# Side-chain replacements in a minibinder against a Rickettsia DUF1543 protein

The starting design is a 76-residue minibinder with four strands and a helix, modelled against a DUF1543 domain-containing protein from an unclassified Rickettsia.

Starting design: MNKIYVEVDDGDRGKGRIEFSFERIDEETARSIQSSLRRLLERVDTDGYYFEVDLVRDDDDGDNIYIVIDIYRREN

Target: MKFFENQNNNKPKLFIFYLGGKIEKCNIEIHDVIFVVGQTDIEIANKIKEKWIGSIKSLHIDSWFMIENVDGFEIEVNQDKIKSTSNNLFLLI

The predicted pose of the binder on its target:
């Protein structure tokens, strides 16, 4: 699956994926919607597989979209977190 | 400088959450972005799901505004 024209020197990009497939030992189709940030096709594919709860063999992408700008504003993805405050921020306040 | 900063929460609520932070924008502009995000997300082919797009003020930094997107599964 190709998400980037080139695999080098991309800035991190935000994607939304609508996934489909089957749970192992079950013949029922399931779906999920996830956000993924990545810089290469391989990184994104690996993150999708990590987040998918069903059989990897049955996993397929029903639709996807790269969210690059909204209302004329360019999205800049910040993947770095300041470690010294992250635990308190996410749990309590 | 027309940029939006995105912080991706890995989402232990089960779906994932996106927070959009703005640098020095007013509420009118933030509401316009909120509306544009809603329209964009409604066009994504995600049968069985819907999105909430909320404006949130940071009470620690005065008038800082950010947008939170949450993903919900429709009830049967």
């Amino acid at each position: 699956m190709k998400f980037f024209e080139n695999q080098n020197n991309n800035k991190p990009k935000l994607f939304i994926f609508y996934l489909g497939g089957k749970i192992e030992k079950c013949n029922i189709e399931i779906h999920d919607v996830i956000f993924v940030v990545g810089q290469t096709d391989i990184e994104i594919a690996n993150k999708i597989k990590e987040k998918w709860i069903g059989s990897i063999k049955s996993l397929h992408i029903d639709s996807w979209f790269m969210i690059e700008n909204v209302d004329g504003f360019e999205i800049e993805v910040n993947q770095d977190k300041i470690k010294s405050t992250s635990n308190n921020l996410f749990l309590l306040i | 400088m027309n940029k939006i900063y995105v912080e991706v929460d890995d989402g232990d609520r089960g779906k994932g959450r996106i927070e959009f932070s703005f640098e020095r924008i007013d509420e009118e502009t933030a509401r316009s972005i909120q509306s544009s995000l809603r329209r964009l997300l409604e066009r994504v082919d995600t049968d069985g799901y819907y999105f909430e797009v909320d404006l949130v003020r940071d009470d620690d930094d005065g008038d800082n505004i950010y947008i939170v997107i949450d993903i919900y599964r429709r009830e049967n």

Every structure and every effect on binding described here comes from computation, not experiment.

The binder's first strand pairs with the target backbone at E74, E76 and N78. Binder I4, V6, I18 and F20 cover a hydrophobic surface made of target L14, F35, F73 and I75. The helix runs past target D71, V70 and F65, and binder T46, Y49 and F51 gather around target Y18 and V33. Each mutant is made from the best design so far, which I call the parent.

## E7W/S32R

Binder E7, on the first strand, only grazes target N78 and K81, while S32 on the helix hydrogen-bonds to target D71. Set against the parent, this mutant is predicted to bind better, and both replacements carry forward.

W7 lies against target N78 and K83, and R32 forms a salt bridge with D71. Either the broad ring or the new charge pair could account for the gain.

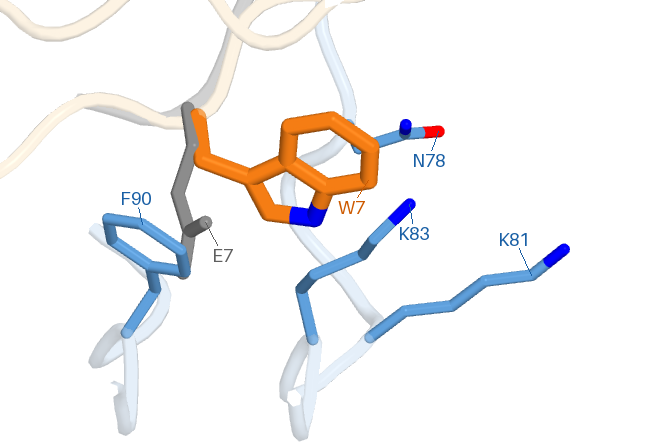
E7W beside target N78, K81, K83 and F90, with the old side chain gray, the new one orange and target residues blue. Each close-up shows one of several predicted models, with close polar atoms joined by dashes; some don't hold up in repeat predictions, and the text doesn't count them.

## G16I/F20Y

Binder G16 is a loop residue with no lasting target contact, and F20 on the second strand rests on target L14 and I75. The binder carrying G16I/F20Y falls far short of the parent in predicted binding and is dropped.

No reliable bound arrangement emerges. Burying a hydroxyl among hydrocarbons may be costly, or the loop may need glycine's flexibility.

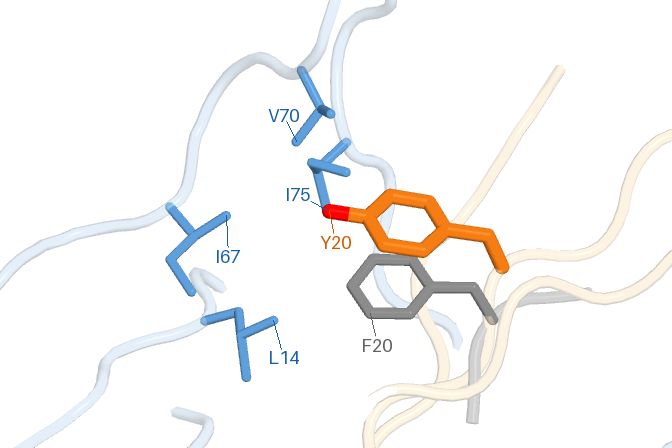
F20Y laid onto the parent's pose, with target L14, I67, V70 and I75.

## I18L/I71F

Binder I18, on the second strand, touches target L14 and F35, and I71 on the fourth touches target V33 and F35. Judged against the parent, the pair confers much weaker predicted binding, so both isoleucines stay.

The model cannot place this mutant with confidence. I suspect the phenyl ring crowds a snug patch, though leucine's different branching could contribute.

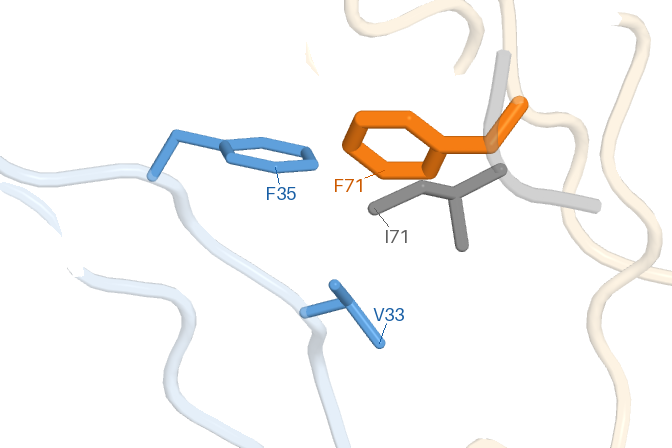
I71F with target V33 and F35.

## S36R/D60T

Binder S36, on the helix, sits against target D71 and hydrogen-bonds to it, while loop residue D60 hydrogen-bonds to target S86. With S36R/D60T, affinity is expected to decrease, and the parent stands.

The pose is too uncertain to read. Arginine near an aspartate sounds attractive, but it may be too long for this spot, and threonine may not preserve the bond to S86.

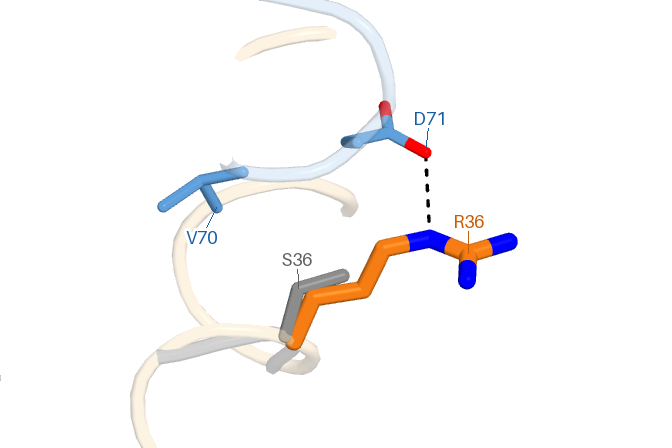
S36R with target V70 and D71.

## K3R/V6W

On the first strand, binder K3 touches target E74, forms a salt bridge with E76 and lies near the like-charged K11. Binder V6 contacts target I75 and V77 and pairs with the backbone of E76 and N78. Upon K3R/V6W, the complex is predicted to form less readily, so neither is kept.

There is no dependable pose. Since arginine preserves the charge, tryptophan's bulk within the strand pairing is the likelier problem.

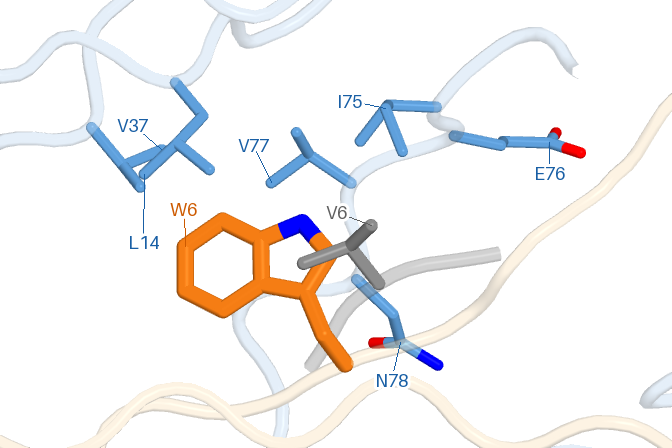
V6W with target L14, V37, I75, E76, V77 and N78.

## S36N

Binder S36, the helix residue hydrogen-bonded to target D71, now changes alone. If I had to sum up the prediction in a word, it would be worse, and serine stays.

N36 keeps the same contacts with D71, while binder I33 gains contact with target D71 and binder D59 with target F90. These contacts do not explain the decline.

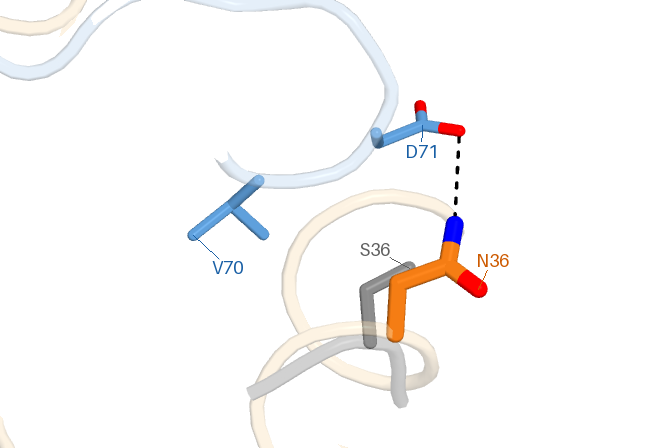
S36N with target V70 and D71.

## R32S/T46L

Binder R32 makes the salt bridge to target D71, and T46, in the loop after the helix, leans on target Y18 and V33. Compared with the parent, this mutant has inferior computed binding and is set aside.

S32 returns to a simple hydrogen bond. L46 keeps both neighbors, but binder V44, D45 and F51 lose their respective contacts with target I16, S63 and V33. The missing charge pair, a loop displaced by leucine, or both could be responsible.

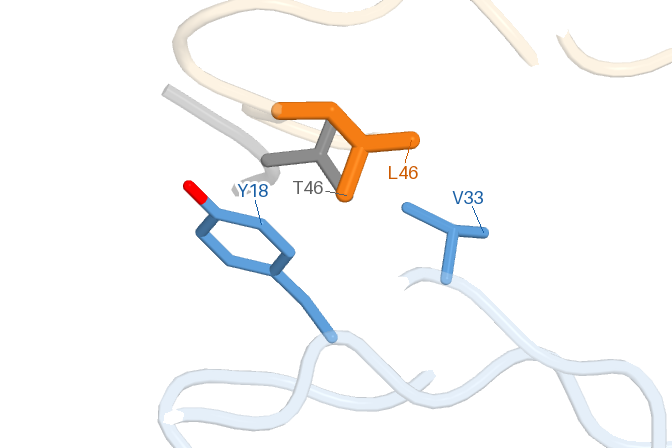
T46L with target Y18 and V33.

## L41V/Y66I

Binder L41 on the helix brushes target I16 and I67, and Y66 on the fourth strand just reaches target N88. Here we have a mutant that underperforms the parent in modelled binding, so it goes no further.

The new contacts are also faint: V41 with target I16 and F65, and I66 with target L89. Binder S36 loses its hold on target D71, suggesting that peripheral residues can affect how the helix sits.

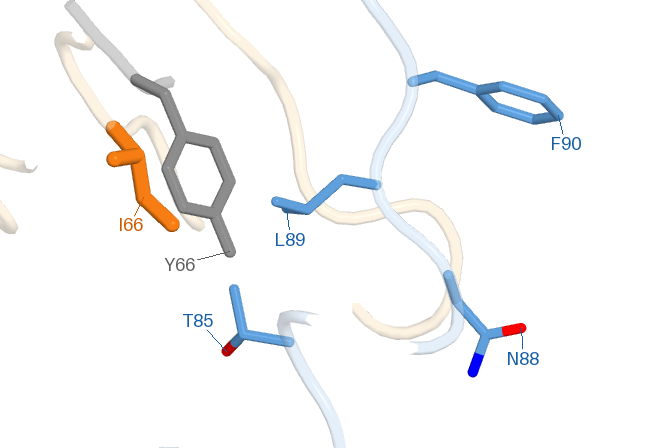
Y66I with target T85, N88, L89 and F90.

## G14A

Binder G14 lies in a loop and has no consistent target partner. Relative to the parent, G14A confers essentially no change in predicted binding, and glycine is retained.

A14 finds no partner either, so the added methyl probably has little to act on.

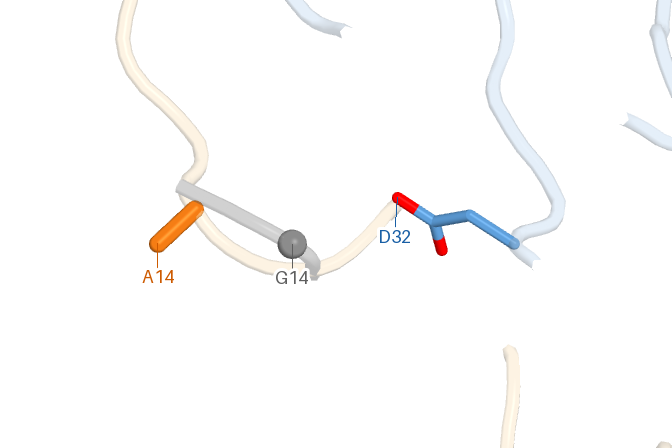
G14A with target D32.

## L37Y

Binder L37, on the helix, presses against target V70. With tyrosine there, predicted affinity drops sharply, and the parent is unchanged.

No convincing complex is obtained. This lone replacement suggests that the space near V70 suits leucine but cannot take a larger, rigid ring with a polar tip.

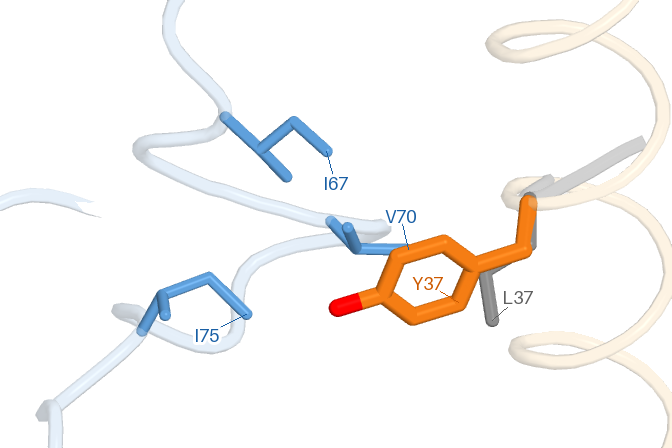
L37Y with target I67, V70 and I75.

## I18L/R32Q

Binder I18 covers target L14 and F35, and R32 pairs with target D71. After these replacements, the complex is expected to form less readily, and both are discarded.

L18 keeps the same partners, whereas Q32 hardly reaches D71. As with R32S/T46L, the lost salt bridge is a plausible cause, although neither mutant isolates it.

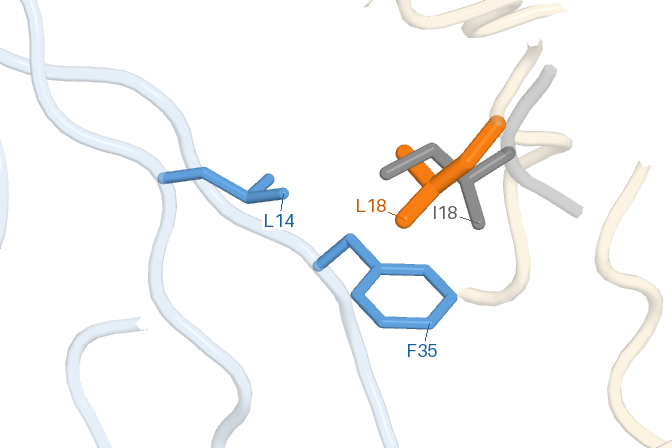
I18L with target L14 and F35.

## N2L/F51E

Binder N2, just before the first strand, touches target F73 and pairs with the backbone of E74. Binder F51, on the third strand, covers target I16 and V33. My short summary of the prediction is much worse, so the parent stays.

The binder has no well-defined placement. Putting a carboxylate on a hydrophobic patch is the most likely cause, though a cost from L2 cannot be excluded.

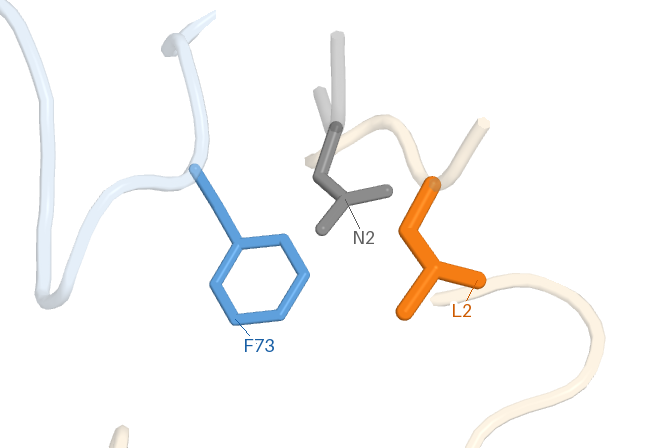
N2L with target F73.

## I4M/D45T

Binder I4 lies on target F73 and I75 within the strand pairing, and loop residue D45 makes a backbone hydrogen bond to target S63. Set beside the parent, the mutant is predicted to be the poorer binder and is not kept.

M4 preserves its contacts and adds target V70, but T45 loses the S63 bond and only skims target V33. Binder S36 also leaves target D71. New packing elsewhere, including binder I25 on target F73, apparently does not compensate.

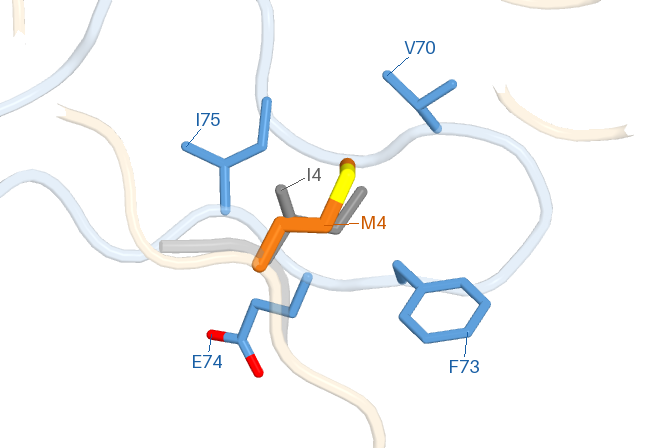
I4M with target V70, F73, E74 and I75.

## V44L/G48D

Binder V44, at the end of the helix, touches target I16 and F65, while G48 in the following loop makes no stable contact. The binder carrying V44L/G48D outperforms the parent in predicted binding and takes its place.

L44 reaches target I16, Y18, V33, S63 and F65, with a backbone hydrogen bond to S63. D48 nestles against target Y18 and H31 and hydrogen-bonds to both. Fuller packing and these polar bonds seem to outweigh the backbone bonds lost by binder D45 and D47, and T46's lost contact with target V33.

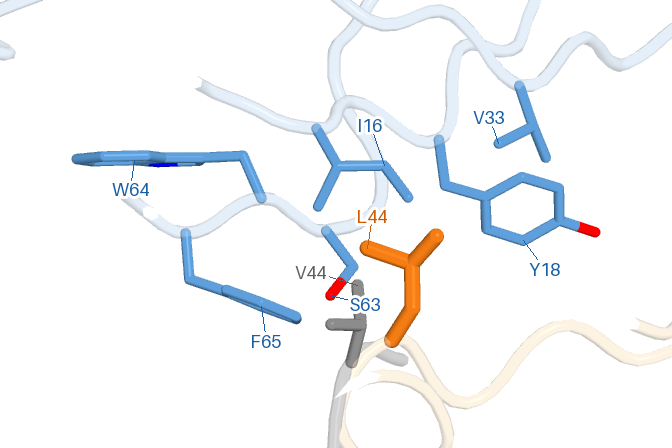
V44L with target I16, Y18, V33, S63, W64 and F65.

## S36N/V56A

Binder S36 still bonds to target D71, and V56 on the third strand rests on target L89 and F90. Judged against the new parent, the pair leaves predicted binding about the same and is not adopted.

N36 holds on to D71, and A56 touches target L91 instead. S36N alone was unfavorable, so either V56A offsets it or this parent tolerates it better.

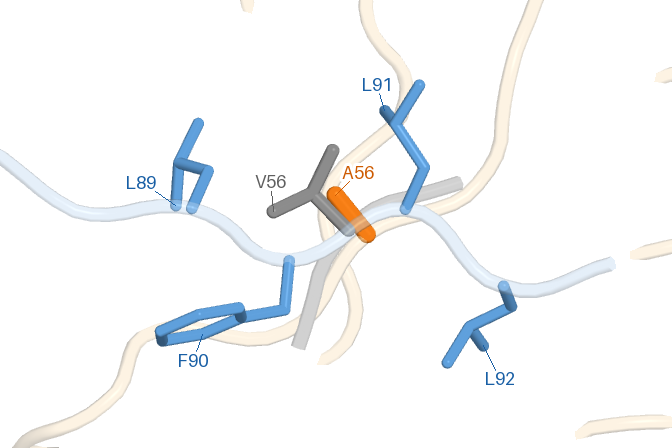
V56A with target L89, F90, L91 and L92.

## T46A

In this parent, binder loop residue T46 contacts only target Y18. With alanine there, affinity is expected to increase, and the mutant becomes the parent.

A46 still touches Y18, and some distant contacts with target N88, L92 and I93 disappear, so the contacts do not explain the gain. Perhaps a smaller side chain fits more easily between binder L44 and D48.

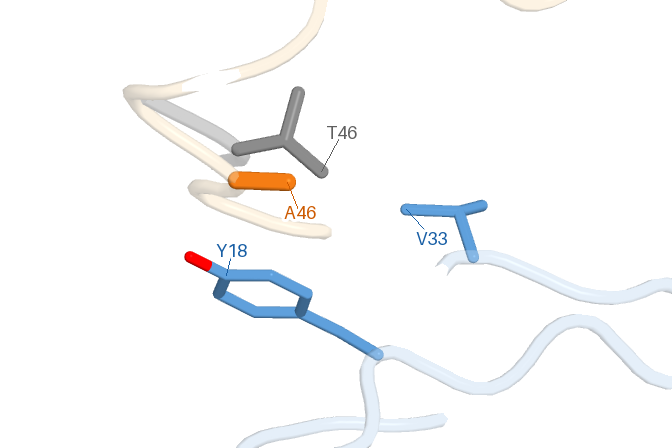
T46A with target Y18 and V33.

## N2P/F22L

Binder N2 now only pairs with the backbone of target E74, and loop residue F22 has no persistent target contact. Upon N2P/F22L, the complex is predicted to form more readily, and both replacements are kept.

P2 retains the backbone bond and lies against target F73, while L22 stays off the interface. Binder K3, R31 and I33 gain contacts with target E76, I93 and D71, respectively. Proline may steady the entry to the strand, but L22 could also help through the binder's own fold.

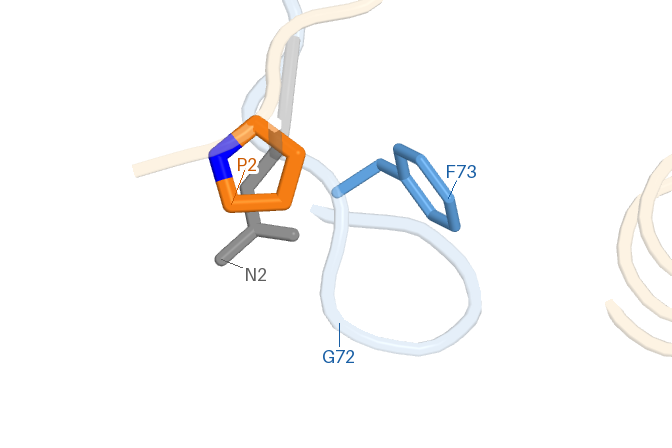
N2P with target G72 and F73.

## The design with N2P/E7W/F22L/S32R/V44L/T46A/G48D

This last parent is the best design overall, with far better predicted binding than the start.

Final design: MPKIYVWVDDGDRGKGRIEFSLERIDEETARRIQSSLRRLLERLDADDYYFEVDLVRDDDDGDNIYIVIDIYRREN

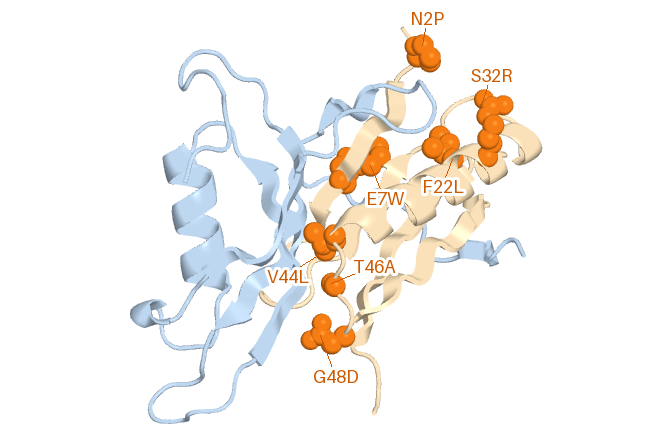
The whole final complex, with the target pale blue, the binder pale orange and side chains that differ from the start as orange spheres.

## What this target wants from a binder

The predictions favor a first strand paired with target E74 through N78, with branched aliphatic side chains at binder positions 4 and 6. Binder I18, F20, L37, F51 and I71 supply the hydrophobic face, and Y49 covers target Y18 and H31 through V33. In the final model, binder L55 and R57 also pair with the backbone of target L92 and F90.

Near target D71, the preferred binder residues are arginine at 32 and a small hydrogen-bonding serine at 36. Around target Y18, they are leucine at 44, alanine at 46 and aspartate at 48. Binder P2, W7 and L22 belong to favorable pairs, but of all the retained replacements only T46A earns credit alone.

The predictions argue against larger aromatics at binder 6, 37 and 71, polar groups at 20 and 51, and loss of the positive charge at 32. That warning is firmest for L37Y, since the others come from double mutants.